Student: The target is the small subunit of the dioxygenase in aniline dioxygenase, from Actinomycetes.

Target sequence: MTVDAASEHSRTRPTPRPLPDPEILAFLYLEARLADEGRYSEWESLWADDDDTVEYRVPMHPDDDPRTTLAYINDNRRRIKSRVAQLNTGNRHSQTPPSVMRRIVSNSEVVAEDADTVTVESNFALFEYRIRQRFWAGRVIHTIRRSADGLRLIRKVVHLVDAGGPVETLAFLI

Starting minibinder: MSKKLKLFIVNKQIKEVKEKAKIVLIYLDENKEKISDATFIFAQEFFMQQLYILFLKKQEIEQE

Folding the sequences together gives this model.
């Protein structure tokens, strides 16, 4: 019955990961649409209210320790509230003029699931115009909690393809 | 000044900004009962802007 990990790794070819359920995909698309359209208060309402669990993070490197390493975004629930409040002022230097943007979220795969949460990895491509056309792309990880009153976002981690290089200050929700 | 020396200097500057940012941001997080979340976000963005400028400089040197 027991097969060591090295033997299992050497025998297996990659298999497709499951697709998310349609309700999970719809939630991912809602999150993206609200961010793209600058509907920041509605975007905030998607998050669970639990400060100890919630994480919105854009690391410089995929393996960075969130406790000890500088990131482009590293928010608990309280900082998400403050970030949304700041974005809603429209007065930050990087928000003038405002960005016009649309993103595509695709190639979504379920990478973990338990009784009340699902974790999905997706690719994204974002087309932004502010003064000039800019392009953003990467891999995004969402952890979503299923509860009696609906879906709640508990974790969003964005790995930019150009992270660790010259990345401009984010004046929107990536 | 040589490309190699220019890269050494800019990499040192990047490291110094990251180390300073870490000290400041840990302090702000440890004192979050007294210091607002808006202050943390401002400080984080300040340091990220400094790094952005240095990474642009590094990219220019690499292309010489």
């Amino acid at each position: 019955m027991t097969v060591d990990a090295a033997s299992e790794h050497s025998r297996t070819r990659p298999t497709p990961r499951p697709l998310p359920d349609p309700e999970i995909l719809a939630f991912l698309y809602l999150e993206a649409r609200l961010a793209d359209e600058g509907r920041y208060s509605e975007w905030e309402s998607l998050w669970a209210d639990d400060d100890d669990t919630v994480e919105y993070r854009v690391p410089m490197h995929p393996d960075d320790d969130p406790r000890t390493t500088l990131a482009y975004i590293n928010d608990n629930r309280r900082r998400i509230k403050s970030r949304v409040a700041q974005l809603n002022t429209g007065n930050r230097h990087s928000q003038t003029p405002p960005s016009v943007m649309r993103r595509i979220v695709s190639n979504s795969e379920v990478v973990a699931e338990d009784a009340d949460t699902v974790t999905v990895e997706s690719n994204f491509a974002l087309f932004e115009y502010r003064i000039r056309q800019r392009f953003w792309a990467g891999r995004v990880i969402h952890t979503i909690r299923r509860s009696a009153d609906g879906l709640r976002l508990i974790r969003k981690v964005v790995h930019l393809v150009d992270a660790g290089g010259p990345v401009e200050t984010l004046a929107f929700l990536i | 000044m040589s490309k190699k020396l220019k890269l050494f200097i800019v990499n040192k500057q990047i490291k110094e900004v990251k180390e300073k940012a870490k000290i400041v941001l840990i302090y702000l997080d440890e004192n979050k009962e007294k210091i607002s979340d808006a202050t943390f976000i401002f400080a984080q963005e300040f340091f990220m802007q400094q790094l952005y400028i240095l990474f642009l400089k590094k990219q220019e040197i690499e292309q010489e």

Tutor: All structures and outcomes here come from computational predictions of the interface, not from measurements.

Student: The first trial is Q44E+F55K in the binder's second helix. Is predicted binding tighter, looser or the same?

Tutor: Tighter, so this becomes the current lead. Binder Q44 hydrogen-bonds to the backbone of target A71. E44 bonds to the N74 backbone instead and forms a salt bridge with R83, despite sitting near the negative D75. Binder F55 lies against target M60 and the G164–P166 loop; K55 gives up M60 but hydrogen-bonds to the G164 backbone. The new polar contacts plausibly help, though neither substitution can be credited separately.

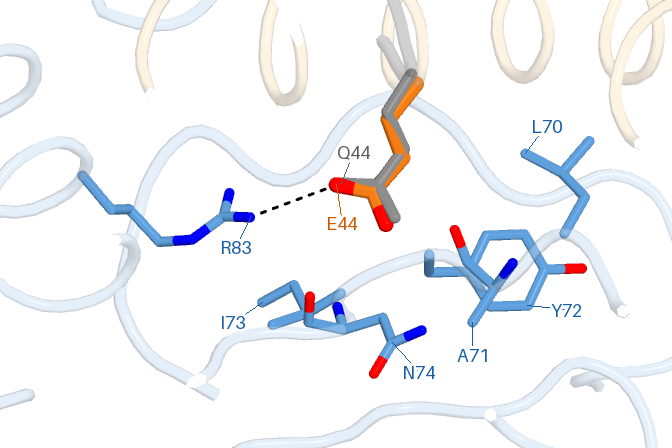
Q44E near target A71, N74 and R83, with the old side chain gray, the new one orange and target residues blue. Here and below, any dashes link polar atoms that lie close in one sampled model; only those that persist from model to model count as bonds in the text.

Student: Claim: K32E+D37S+E45Q is predicted to bind better than the current lead. Agree or disagree?

Tutor: Agree, and all three carry forward. In the binder's first helix, K32 has a backbone hydrogen bond to target R78, while E32 bonds to N76 and pairs with R79. An acid probably suits this arginine-rich patch. In the second helix, S37 stays against target R78 and R79 without the salt bridge D37 makes. Q45 trades salt bridges to target R83 and R92 for a hydrogen bond to Q86. The set wins despite losing those charge pairs.

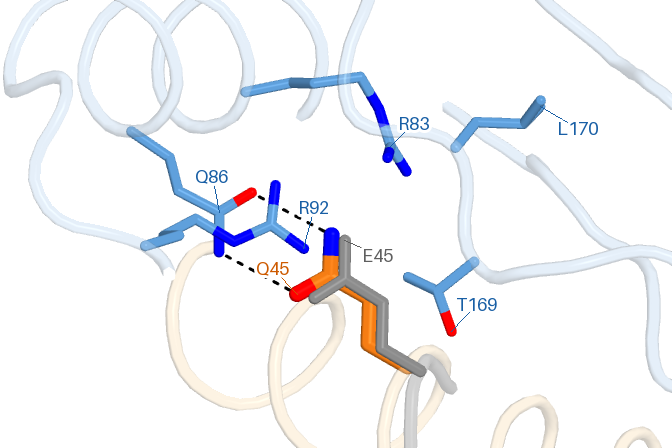
E45Q among target R83, Q86, R92 and T169.

Student: What does E44L+F47Y+Q49P do to predicted affinity?

Tutor: It lowers it. Binder L44 touches target L70 but cannot keep the glutamate's bonds to N74 and R83. Y47 only grazes L70, which F47 rests against. P49 loses the glutamine's hydrogen bond to target T169, and proline tends to disrupt a helix. Any of these could contribute.

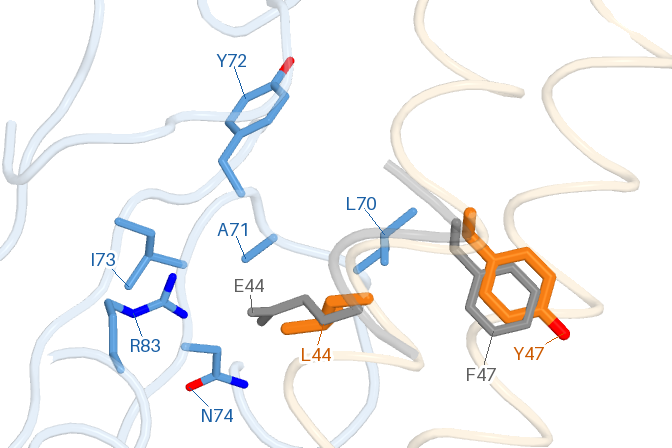
E44L+F47Y near target L70, N74 and R83.

Student: Does A21E+Y52W hold the target more tightly in the model?

Tutor: Seemingly not; its predicted grip is far weaker, with no reliable placement. In the current lead, binder A21 sits against target L70, and Y52 lies along P166, V167 and E168. A charge beside leucine or an oversized ring could be responsible, but both are guesses.

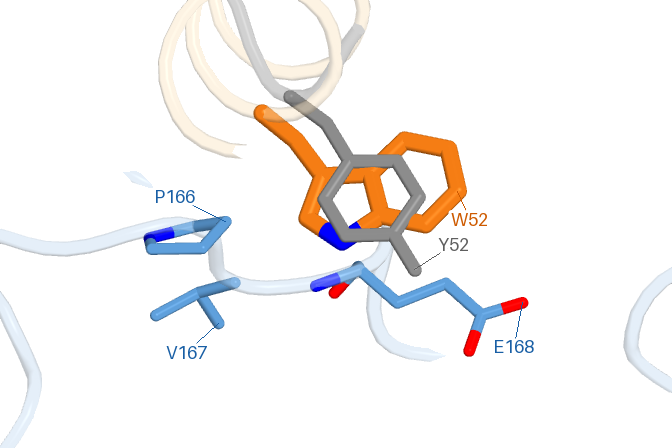
Y52W laid onto the earlier design's pose, beside target P166, V167 and E168.

Student: Give a verdict on E32N+S37I: tighter, looser or the same?

Tutor: Looser, by prediction. Binder N32 touches target R78 but loses the glutamate's hydrogen bond to N76 and salt bridge to R79. I37 contacts R79 and S82, where serine contacts R78 and R79. Removing an acid from this positive patch is a likely cost, though the bulkier isoleucine may share the blame.

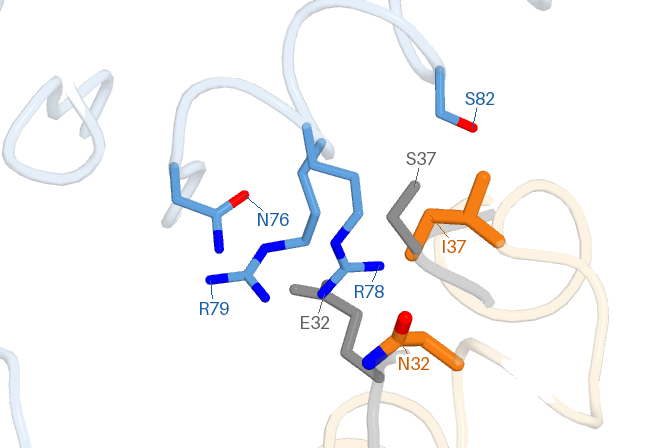
E32N+S37I beside target N76, R78, R79 and S82.

Student: Suppose I claim Y52M is a better binder than the current lead.

Tutor: I disagree; it's predicted to be about equal, so tyrosine stays. Binder M52 covers the same target residues, P166 through E168. A flexible nonpolar chain apparently serves as well as the ring.

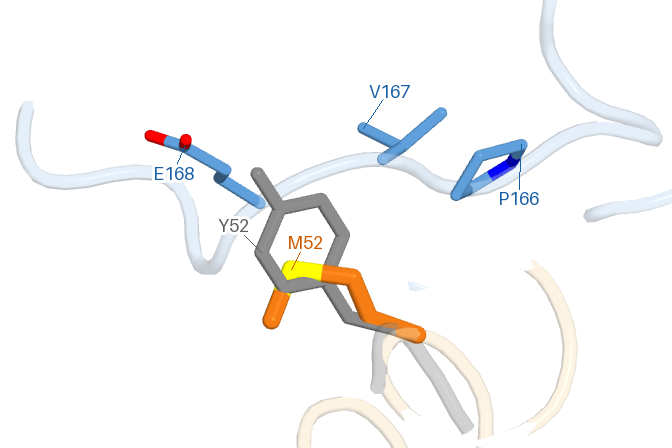
Y52M against target P166, V167 and E168.

Student: How does L56E affect affinity?

Tutor: Predicted affinity holds steady, and leucine stays. Toward the end of the binder's second helix, either side chain touches target P166. Glutamate's carbon atoms may supply that contact while its charge remains in water.

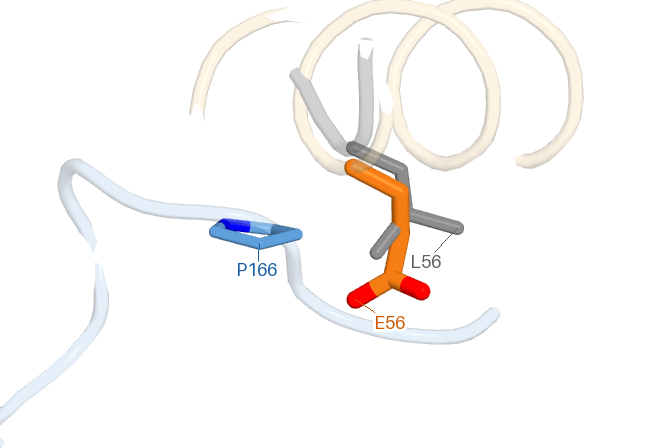
L56E beside target P166.

Student: Does A21Q+S37L+M48D grip more tightly?

Tutor: Seemingly not; predicted binding is far worse, and the model cannot settle on a pose. In the current lead, binder M48 lies against target L70, A71 and Y72, a largely nonpolar surface where aspartate could be costly. But the binder also gains bulk at 21, beside target L70, and at 37, beside R78 and R79, so the cause is unresolved.

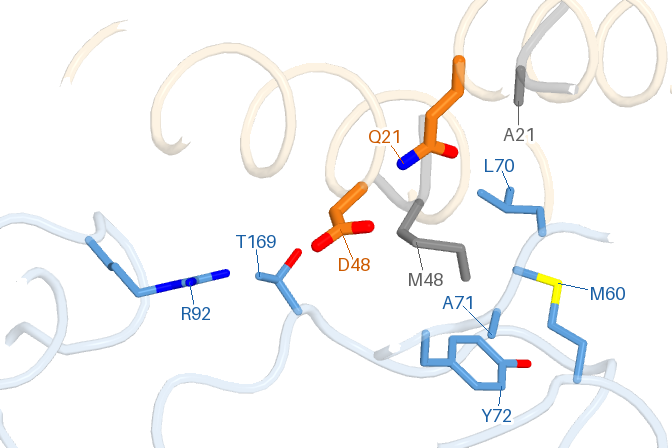
M48D+A21Q with target M60, L70, Y72 and R92 among the residues drawn.

Student: And the verdict on M48S: tighter, looser or the same?

Tutor: The same, in the prediction, and the current lead stands. Binder S48 only brushes the target's L70–Y72 stretch that methionine leans on. A long side chain therefore seems unnecessary here.

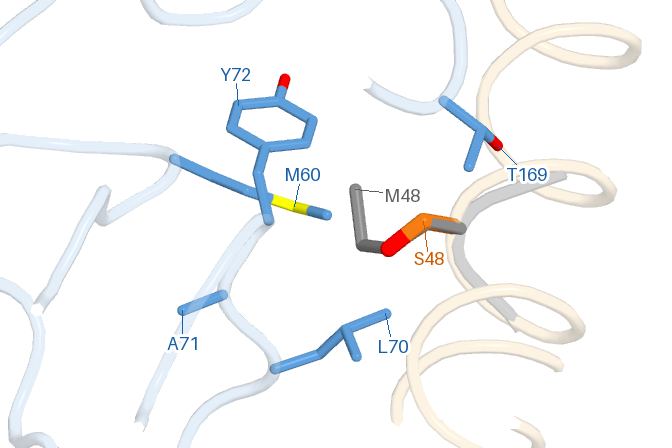
M48S near target M60, L70, A71, Y72 and T169.

Student: Claim: K22Q+L51I binds better. Agree or disagree?

Tutor: Disagree; it's computed to be about equal and isn't kept. Binder Q22 retains lysine's contact with target T68 and adds a hydrogen bond to its backbone. I51 loses leucine's contact with target M60 and hardly reaches L70. A gain and a loss may cancel, or neither may matter much.

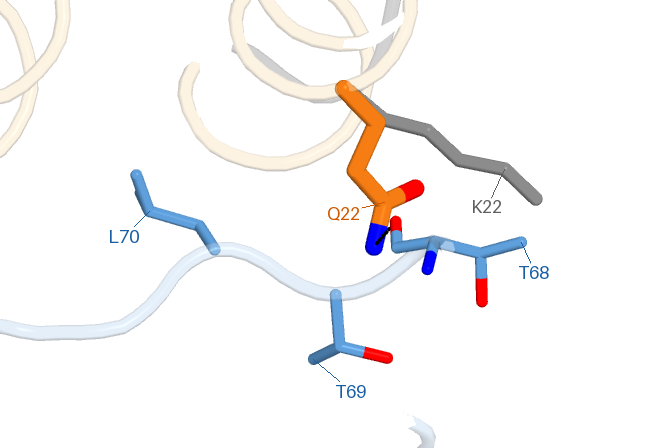
K22Q beside target T68, T69 and L70.

Student: What does M48T do to affinity?

Tutor: It raises predicted affinity and becomes the current lead. Binder T48 sits against target L70 and Y72, dropping methionine's contact with A71. Its methyl group may provide a compact fit that serine lacks, though the contacts alone don't explain why it beats methionine.

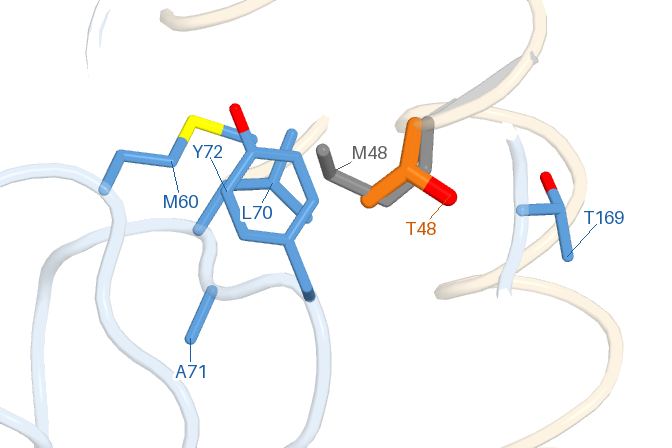
M48T beside target L70, A71 and Y72.

Student: Does Q49P on its own hold on more tightly?

Tutor: Seemingly not; the predicted grip loosens sharply, leaving no trustworthy pose. Binder Q49 hydrogen-bonds to target T169 from within the second helix. Proline removes that side-chain bond and the backbone NH the helix needs. The earlier variant containing P49 keeps a pose, so the severity seems to depend on the surrounding sequence.

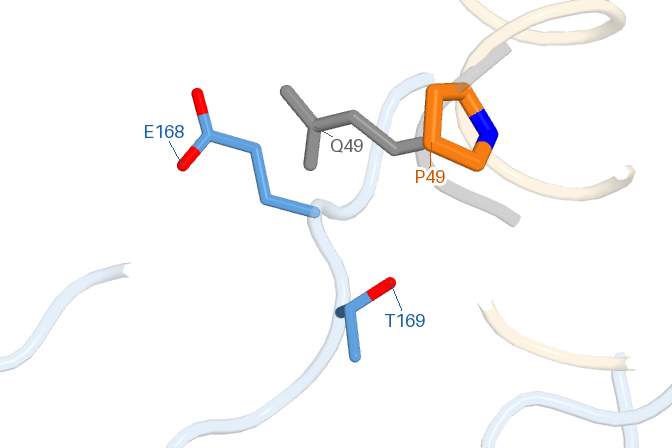
Q49P near target E168 and T169.

Student: Tighter, looser or the same for A38R+F47N?

Tutor: Far looser, as predicted, with no dependable binding arrangement. In the current lead, binder A38 just skims target S82, and F47 rests on L70. Arginine would bring positive charge toward an arginine-rich target helix, while asparagine would remove a hydrophobic contact. Either could hurt.

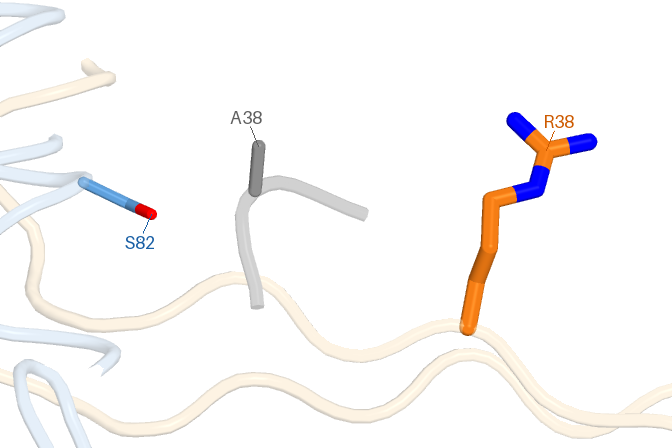
A38R laid onto the earlier design's pose, beside target S82.

Student: I claim K22L+L56W improves on the current lead. Do you agree?

Tutor: No, it's predicted to bind far worse, and its position on the target is uncertain. Binder K22 normally touches target T68, and L56 touches P166. Tryptophan might crowd that loop, or leucine might suit the polar T68 poorly. The known contacts don't settle it.

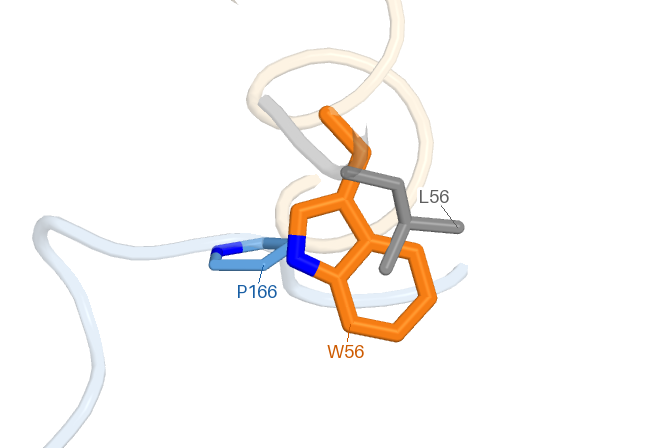
L56W laid onto the earlier design's pose, beside target P166.

Student: What does A38D+F40W+Q45D do to predicted affinity?

Tutor: Nothing meaningful, so none is kept. Binder D38 gains a hydrogen bond to target Q86. W40 preserves phenylalanine's contact with R79 and bonds to the N74 backbone. D45 swaps glutamine's bond to Q86 for a salt bridge with R92 and a backbone hydrogen bond to T169. Meanwhile binder E32 loses its salt bridge to target R79, which may offset these gains.

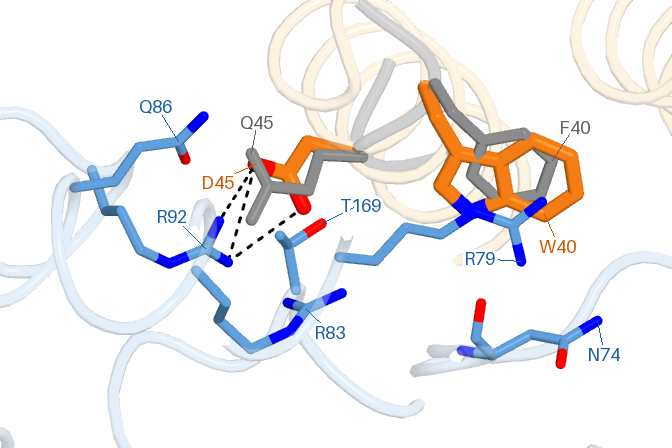
Q45D+F40W among target N74, R79, Q86, R92 and T169.

Student: Does K22D hold the target more tightly?

Tutor: Seemingly not; its modelled grip stays similar, and lysine remains. Binder D22 exchanges contact with target T68 for a hydrogen bond to the L70 backbone. Since reversing the charge changes little, this position probably doesn't depend on it.

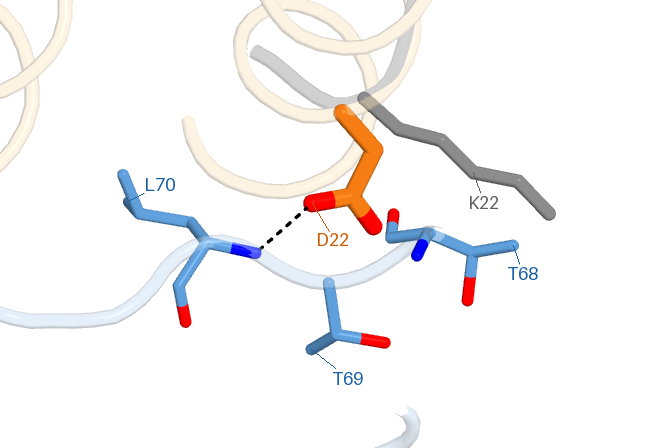
K22D near target T68, T69 and L70.

Student: Your verdict on Y52M+Q59M: tighter, looser or the same?

Tutor: The same, by prediction, so the current lead is unchanged. Binder M52 again follows target P166 through E168, and M59 touches P166 as glutamine does. Binder Q49 loses its bond to target T169 without an evident net penalty. Extra hydrophobicity at this end of the helix seems to bring little.

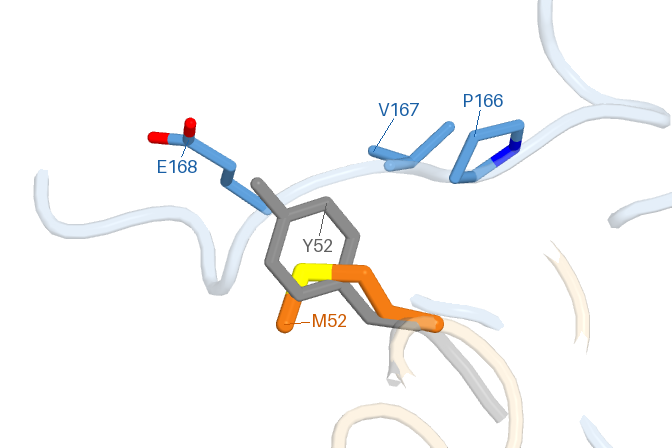
Y52M along target P166, V167 and E168.

Student: Which design comes out best overall?

Tutor: The one carrying K32E+D37S+Q44E+E45Q+M48T+F55K. It is predicted to bind far better than the start, with a confidently modelled interface.

Final sequence: MSKKLKLFIVNKQIKEVKEKAKIVLIYLDENEEKISSATFIFAEQFFTQQLYILKLKKQEIEQE

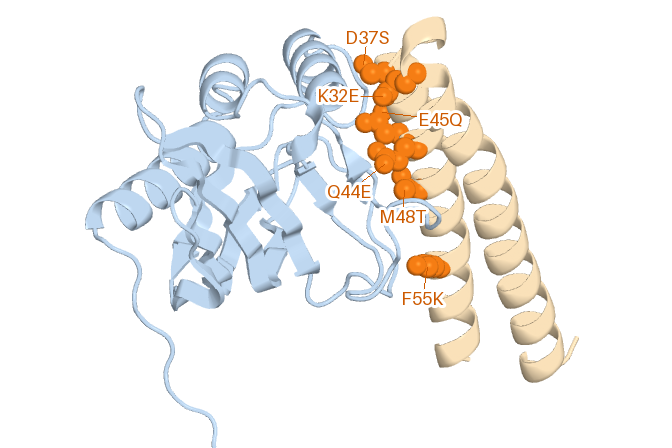
The whole final complex, with the target pale blue, the binder pale orange and side chains that differ from the start as orange spheres.

Student: What does this target want from a binder?

Tutor: The predictions favor acids facing its arginines: binder D29 and E32 at target R78 and R79, and E44 at R83. Binder S37, F40 and I41 lie along that same target helix, with neutral Q45 bonding to Q86. Most of the supporting substitutions come in groups, so their individual worth is uncertain.

Around target L70 and Y72, the predictions favor modest, largely nonpolar contact from binder A21, F47, T48 and L51. Threonine at 48 is the only improvement shown by a substitution on its own. Along the target's G164–T169 loop, the best design uses binder Q49 and K55 for hydrogen bonds and tyrosine at 52 for surface contact, where methionine does about as well.

Avoid proline at binder position 49. Be wary of larger residues at 21 and 37, replacing E32, E44 or F47, arginine at 38, aspartate at 48, leucine at 22 and tryptophan at 52 or 56, although these lose only in combinations. Added hydrogen bonds and salt bridges don't by themselves guarantee tighter predicted binding.